# Mutations in a minibinder for enoyl-CoA hydratase

Target, enoyl-CoA hydratase: MSYETLVFEKRDAVAIVTLNRPDAYNALNAQMMTELTHALRAIEADDEIGCTIITGSQKAFAAGADIKEMASKSYMDVFMADFITANWEEASRTRKPLIAAVAGYALGGGCELAMMCDIIIAAENAKFGQPEIKLGVIPGAGGTQRLTRAVGKAKAMDMVLTGRRIDAEEAERAGLVARVVPTEELLDEALKTAETIAELSRPAVMLAKESVDRAYETTLAEGIRFERRVFHSLFATEDQKEGMAAFVEKRSPQFKNR

Starting binder: GEPSEFDTFTLDELRQLLRILQVMDKRPDVTQMSLAEFMRLMAENGLDLEVQYVVLQIWFIFNGEDDPSDYLETVRFKQYRTREVIARKQ

Computed backbone of the complex, before any changes:
Amino acid sequence: MSYETLVFEKRDAVAIVTLNRPDAYNALNAQMMTELTHALRAIEADDEIGCTIITGSQKAFAAGADIKEMASKSYMDVFMADFITANWEEASRTRKPLIAAVAGYALGGGCELAMMCDIIIAAENAKFGQPEIKLGVIPGAGGTQRLTRAVGKAKAMDMVLTGRRIDAEEAERAGLVARVVPTEELLDEALKTAETIAELSRPAVMLAKESVDRAYETTLAEGIRFERRVFHSLFATEDQKEGMAAFVEKRSPQFKNR
Amino acid sequence: GEPSEFDTFTLDELRQLLRILQVMDKRPDVTQMSLAEFMRLMAENGLDLEVQYVVLQIWFIFNGEDDPSDYLETVRFKQYRTREVIARKQ
């Protein structure tokens, strides 16, 4: 994979996608979102890859959308092109897990991209925010919805209406990030997590992710019905037999993802 | 030097950019300016729209930071890159 705005690396069963517009603090532009979409689709189709890390530099994960690109767009431009939906949401559509490994700034669209991922691991220097209000707009890629579900109404309103940022400790305390690590250890921690996921049964991992995601989209009772059906379906996989046999036999399981 | 985001800028735009970045280097209070205050700073310096977008992105990223260190580092790095591109185009 050869990209102008990303660095793609495959390490065994883990893909690492590094956002690479460092002079712009990885501000999201059309080219980067096109390349990211292409990379994520390729990863979904690659049977060798079980988990993906999306990361940036130590200074920024992604510090917003490219203002120049947005400033020139009219209402009719964005409506007719379905701006955002058409090309910015692929991270919310993957079946394989995504880890956002966030150091430095995750702002606006960058914070939204991180929240589209399944797990956010933050460096101690990470800062999260939805400051679009300062430019006379709102978060346009799901920030008002995902942030509120993650941190609750009070904190989300404070962040969205004032542009206030939160640091890594506040983000973890609020439930936005799974854990915080020293900045120099961020990639190692994300790799360890991704390797753990990639070694597990892929059908089980995919269905567990989908089941957790359903909690945000439906009532408790319907969510549990979905969970129960997919839980039962895993009893038809070879991996369920292998996982339980390995446990009884006190050995490491060898999952075949079927 | 290395390829730059500014390679497509005209020499006049690059000179404007260097000038405003030098002003911003002496104004760490940009991190606390409202949009209206920052727009006045830009207007006082007579900037073409392409130059305004570059510095507006910087304002957006660092506005609200109590410690201006990252802002100043960025402003200084962009001055360096701008000078580098000017040298290549002359």

All structures and binding outcomes here came from computation, and none was measured.

## Binder helices 3 to 5 and the loop after helix 4

The first mutant changed V to A at position 85, in helix 5, where the valine had no steady target contact. The model gave a large loss in affinity and could not place the binder with confidence. Contacts did not explain this, though the valine may have supported the binder's own fold.

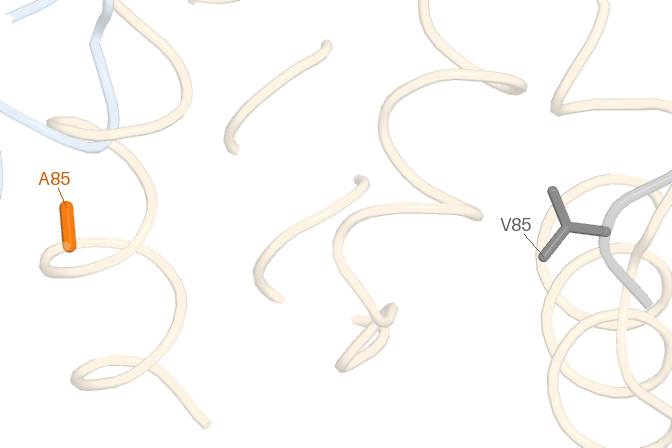
V to A at position 85, overlaid on the earlier pose with no target residue near enough to draw; close-ups show old side chains gray, new ones orange and target residues blue. Dashes in these pictures mark polar contacts in a single prediction; the text counts only contacts that most of the models share.

The next mutant combined L to M at position 56 with N to Y at position 63. L56, in helix 4, had packed against target I67, while the loop residue N63 had hydrogen-bonded to target K134 and, through its backbone, to K134 and R165. The pair appeared to compromise predicted binding severely. M56 only grazed I67, Y63 lay against K134 without the hydrogen bonds, and binder E50 lost its salt bridge to target K68. Either mutation could have been responsible.

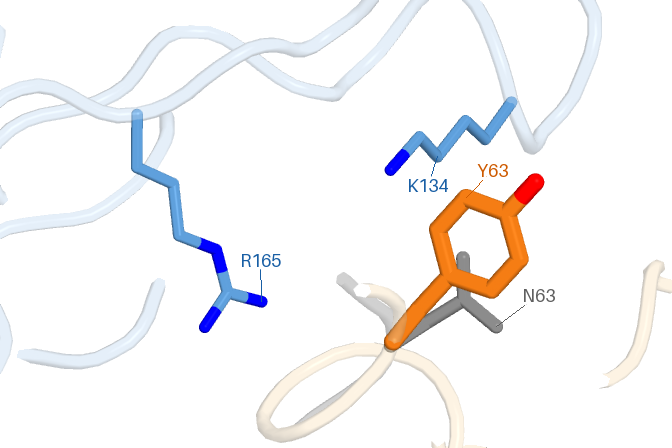
N to Y at position 63, with target K134 and R165.

L to Y at position 35 came with E to Q at position 50. L35, in helix 3, had brushed target K134, and E50, in helix 4, had paired with target K68. Next to the best design so far, still the starting one, this mutant was predicted to bind worse. Y35 made only glancing contact with K134 and L135, and Q50 hardly reached K68. Binder Q57, N63 and D70 also lost hydrogen bonds, suggesting a wider disturbance.

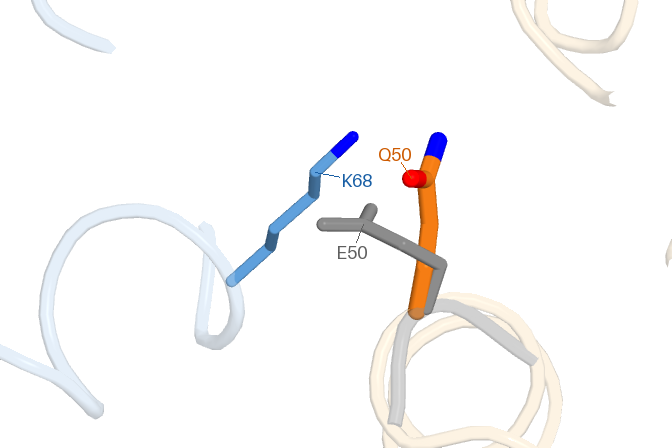
E to Q at position 50, with target K68.

Another mutant paired Y to I at position 53 with E to R at position 65. Y53, in helix 4, had rested on target K68 and A71. The loop residue E65 had hydrogen-bonded to target Y105 and formed salt bridges with K127 and R165. Modelled binding dropped sharply, and no reliable pose emerged. An arginine facing positive residues plausibly caused repulsion, but losing the aromatic ring at 53 may also have mattered.

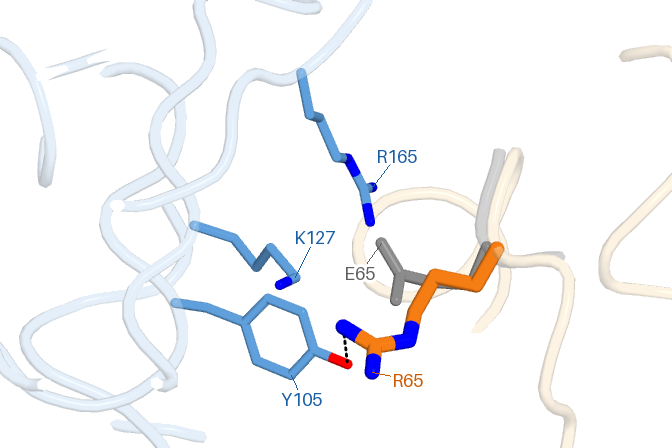
E to R at position 65, with target Y105, K127 and R165.

E to D at position 50 shortened the side chain that had paired with target K68. Introducing it was predicted to lower binding greatly, and the binder's placement became uncertain. The charge was unchanged, so an acid here was evidently not sufficient. Aspartate suits helices less well than glutamate, but the cause remained unclear.

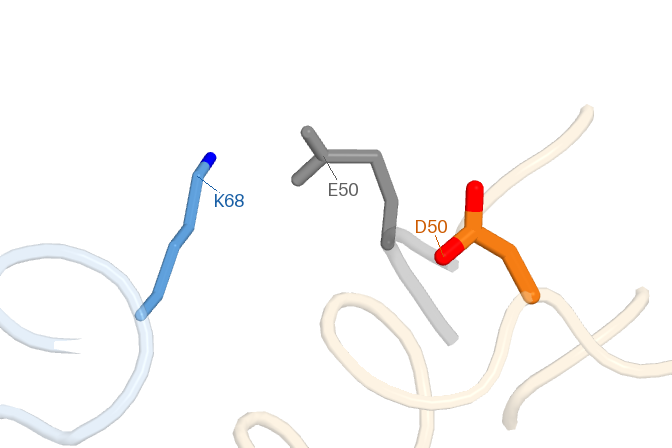
E to D at position 50, overlaid on the earlier pose, with target K68.

## Around target D23, Y25, I67 and K68

K to L at position 78 replaced a helix 5 lysine that had hydrogen-bonded to the backbone of target D23. With leucine in place, the binder outperformed the best design so far in the prediction, and the mutation was carried forward. L78 packed against D23, while binder S4 and E5 gained hydrogen bonds to D23 and E5 formed a salt bridge with target R21. The compact, nonpolar side chain may have let the binder's N-terminal loop settle against this target loop.

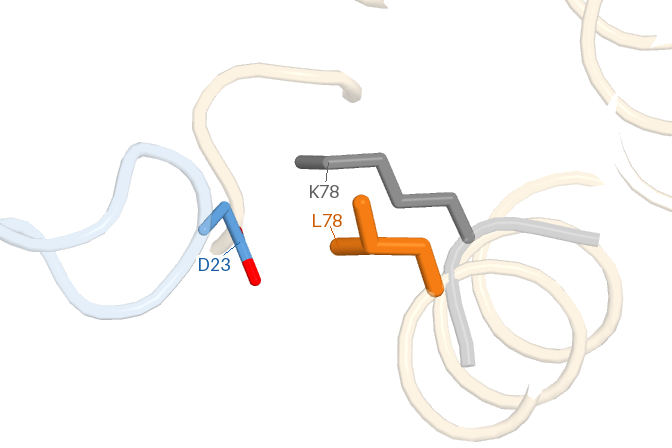
K to L at position 78, with target D23.

F to W at position 60 was combined with T to F at position 74. F60, in helix 4, had packed against target I67, P131 and L135, and T74, in helix 5, had packed against and hydrogen-bonded to target Y25. The computed result was a large loss in affinity, with no trustworthy pose. Both side chains had grown, so crowding at either site was possible.

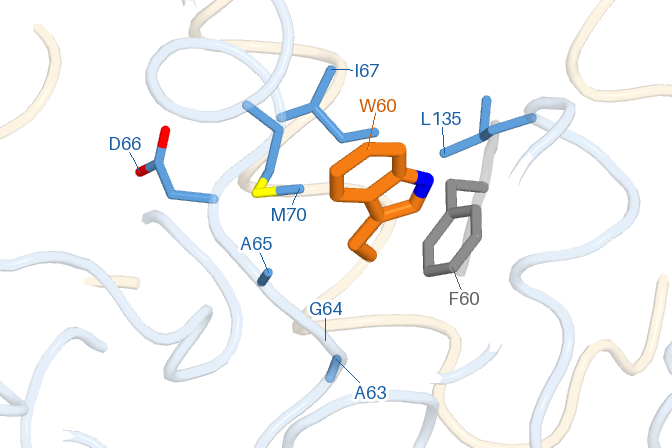
F to W at position 60, overlaid on the earlier pose, with target A63, G64, A65, D66, I67, M70 and L135.

S to T at position 34 altered a loop residue with no steady target contact, and E to N at position 50 removed the acid that had paired with target K68. Together they appeared neutral in the model and were not kept. T34 stayed clear of the target, and N50 hydrogen-bonded to K68. The salt bridge therefore seemed replaceable, although contacts did not explain why asparagine fared so much better than the similarly sized aspartate had.

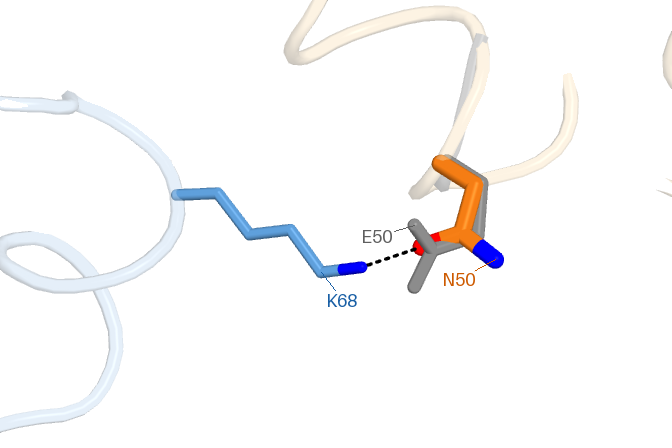
E to N at position 50, with target K68.

T to F at position 74 was then made alone, replacing the threonine against target Y25. This mutant was predicted to bind far worse than the best design so far and could not be positioned confidently. The mutation was thus enough to account for the earlier double mutant's loss. The ring probably did not fit beside Y25, and it could not supply threonine's hydrogen bond.

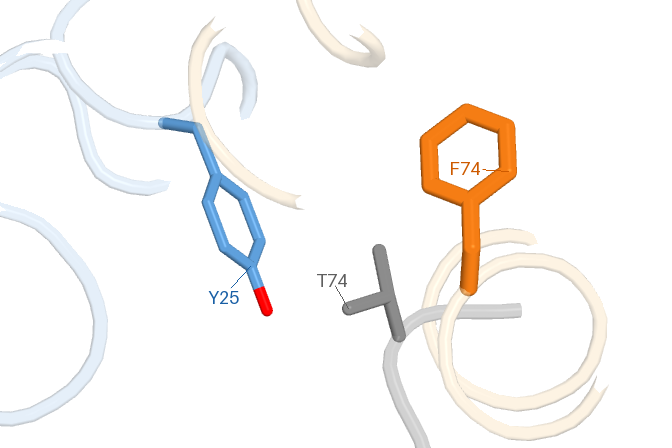
T to F at position 74, overlaid on the earlier pose, with target Y25.

F to W at position 60 was also made alone, enlarging the ring against target I67, P131 and L135. Binding held steady, per the model, and F60 stayed. Tryptophan preserved those contacts, reached target G64 and L107, and hydrogen-bonded to the backbone of P131. This hydrophobic patch apparently had room for a larger ring without rewarding it.

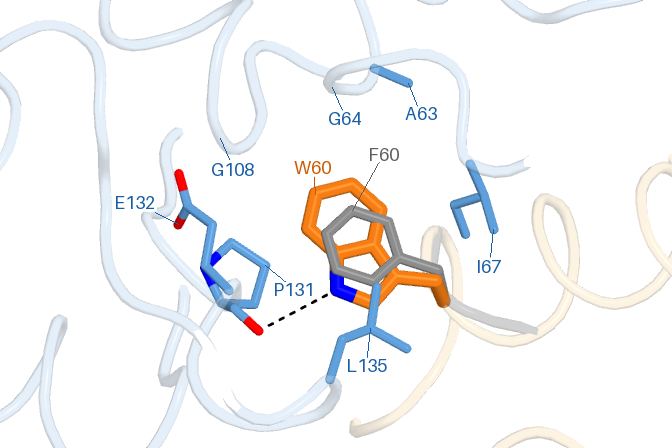
F to W at position 60, with target A63, G64, I67, G108, P131, E132 and L135.

## From target R21 across to Y105

E to D at position 5 came with L to A at position 35. E5 had formed a salt bridge with target R21 and a backbone hydrogen bond to D23, whereas L35 had only brushed target K134. Introducing both lowered predicted binding. D5 kept its interactions and added packing against D23, while A35 no longer touched the target steadily. These small shifts offered little explanation, though both mutants that replaced L35 had fared worse, hinting at a structural role.

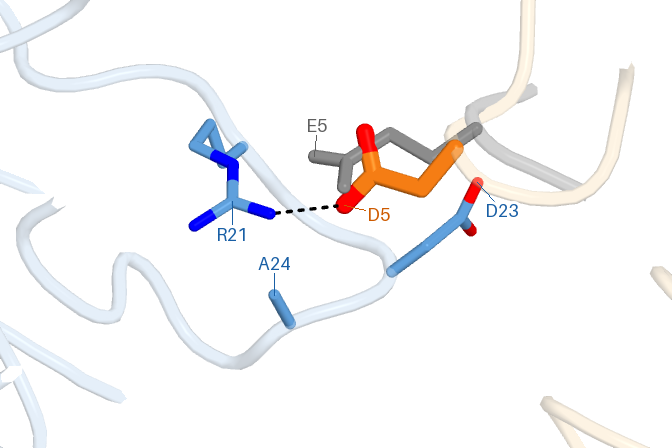
E to D at position 5, with target R21, D23 and A24.

The next mutant carried I to F at position 61 and R to H at position 81. I61, in helix 4, had packed against target Y25, A63 and Y105, and R81, in helix 5, had formed a salt bridge with target D23. In the model it fell far short of the best design so far. F61 additionally reached target A60 and L107, but binder F62 lost its packing on Y25, and H81 offered D23 only a hydrogen bond. Crowding, the lost charge pair or both may have been to blame.

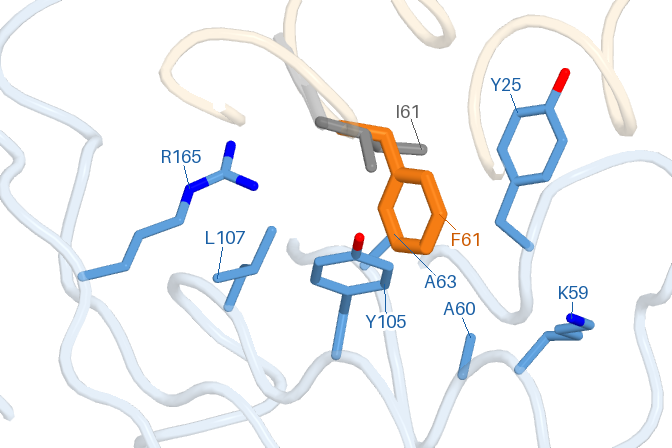
I to F at position 61, with target Y25, K59, A60, A63, Y105, L107 and R165.

F to Y at position 62 added a hydroxyl to a helix 4 ring that had packed against target Y25 and Y105. The prediction showed essentially no change in affinity, and the mutation was not kept. Y62 retained only the Y105 contact, suggesting that this position did not need to touch Y25.

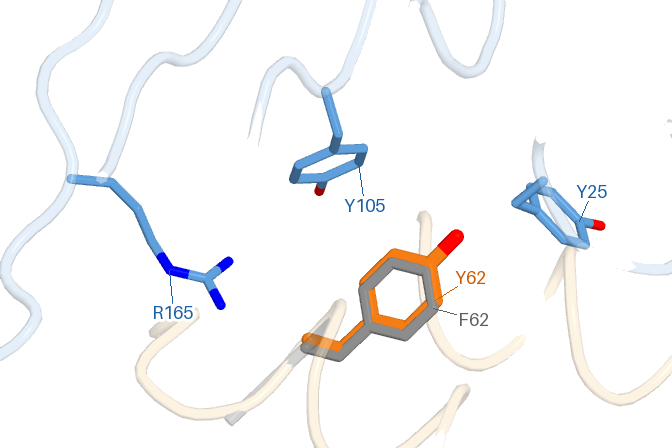
F to Y at position 62, with target Y25, Y105 and R165.

R to N at position 81 removed the charge that had paired with target D23. It appeared to compromise modelled binding badly, leaving no dependable pose. As the histidine mutant had also suggested, D23 probably needed a long, positive partner here.

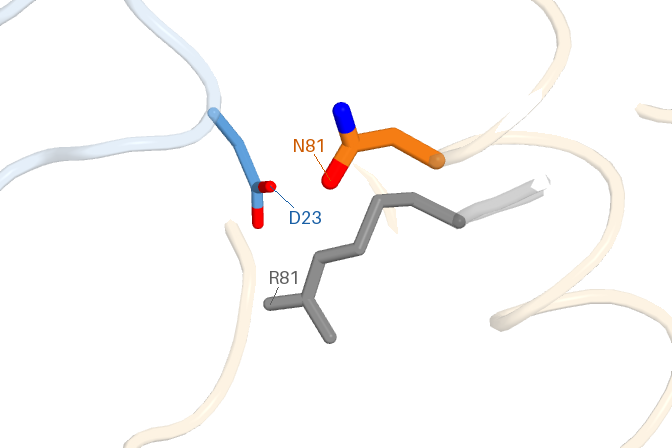
R to N at position 81, overlaid on the earlier pose, with target D23.

## Helices 4 and 5 beside target Y105

L to Y at position 56 was paired with F to G at position 62. L56 had packed against target I67, and F62 against Y25 and Y105. Next to the best design so far, the mutant was expected to bind far worse. Y56 still met I67, but G62 merely grazed target R165, and binder D70 lost contact with Y105. Glycine likely left a gap and loosened the helix, although its effect was not separated from that of Y56.

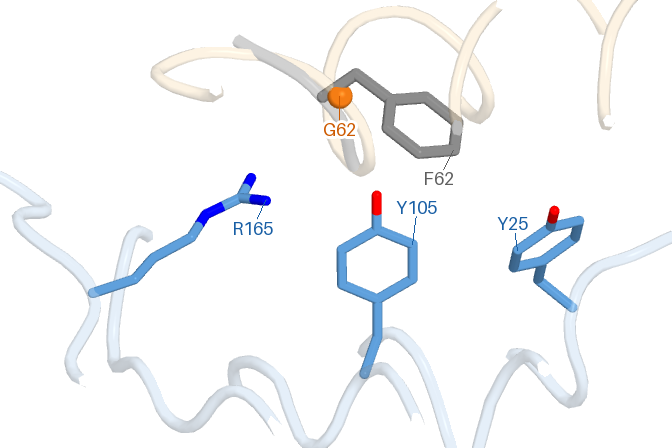
F to G at position 62, with target Y25, Y105 and R165.

F to M at position 62 came with D to M at position 70. F62 had lain against target Y25 and Y105, and D70, in helix 5, had packed against and hydrogen-bonded to Y105. Computed binding rose, and both mutations were carried forward. M62 packed against Y105, while M70 scarcely touched it. New packing appeared elsewhere: binder F6 on target D23, Q57 on A27 and N63 on K134. The flexible methionines may have let the whole face seat better.

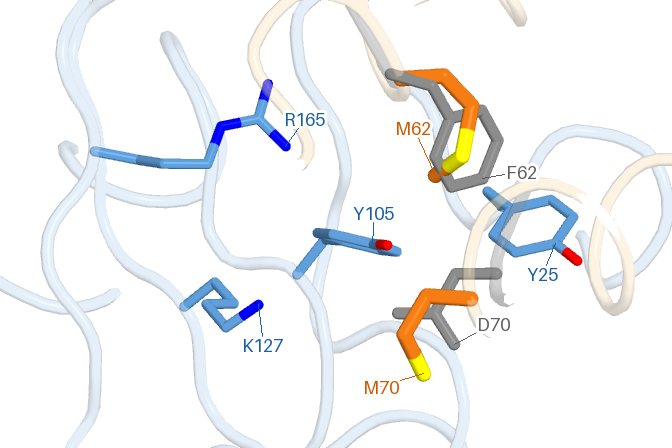
F to M at position 62 and D to M at position 70, with target Y25, Y105, K127 and R165.

M to D at position 70 restored aspartate where methionine had just brushed target Y105, leaving M62 in place. The reversal was predicted to lower binding, so M70 stayed. D70 regained its packing and hydrogen bond with Y105, but binder E65 lost its own hydrogen bond to that tyrosine, and the F6 and N63 packing disappeared. Alongside M62, methionine at 70 therefore seemed to help indirectly, perhaps by not competing with E65.

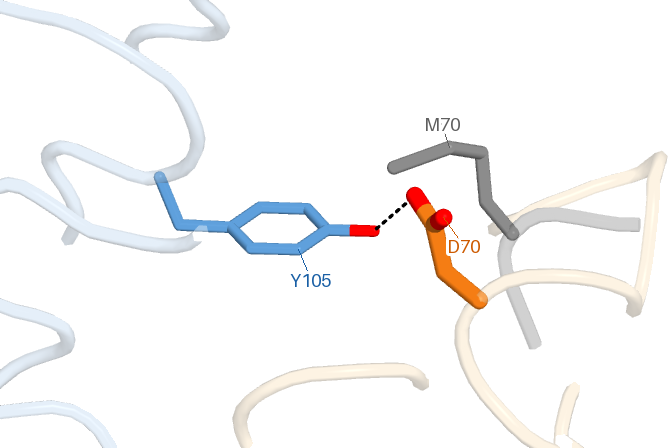
M to D at position 70, with target Y105.

## The resulting interface

The best design overall carried M62, M70 and L78. It was predicted to bind better than the starting design, with a confidently modelled interface.

Final binder: GEPSEFDTFTLDELRQLLRILQVMDKRPDVTQMSLAEFMRLMAENGLDLEVQYVVLQIWFIMNGEDDPSMYLETVRFLQYRTREVIARKQ

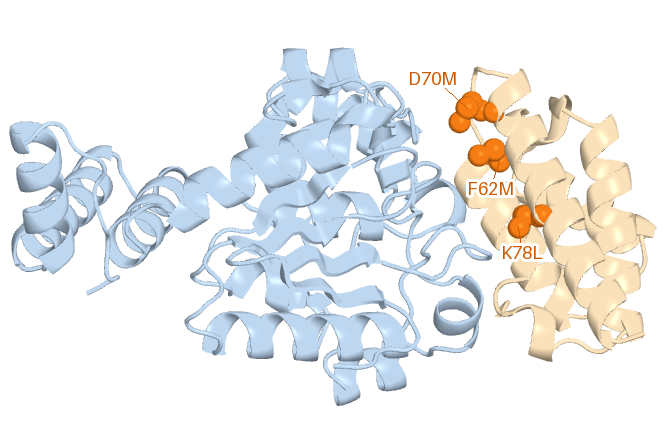
The final complex, with the target pale blue, the binder pale orange and side chains that differ from the start as orange spheres.

The predictions favored a hydrophobic face on helix 4, with binder L56 and an aromatic residue at 60 against target I67, and I61 against Y25, A63 and Y105. Position 62 accepted phenylalanine, tyrosine or, best when paired with M70, methionine. Helix 5 was best with a small threonine at 74 beside target Y25, and with leucine at 78 and arginine at 81 against D23.

Around this face, the favored designs kept binder Y53 on target K68 and A71, N63 hydrogen-bonded to K134 and R165, and E65 paired with K127. Support for these, and for L56 and I61, came only from double mutants. Position 50 accepted glutamate or, alongside T34, asparagine opposite K68.

The predictions argued against phenylalanine at 74, asparagine at 81, aspartate at 50 and alanine at 85, despite that site's lack of target contact. Less directly, they disfavored glycine at 62, a positive charge at 65 and replacing L35. Extra contacts alone did not reliably improve predicted binding.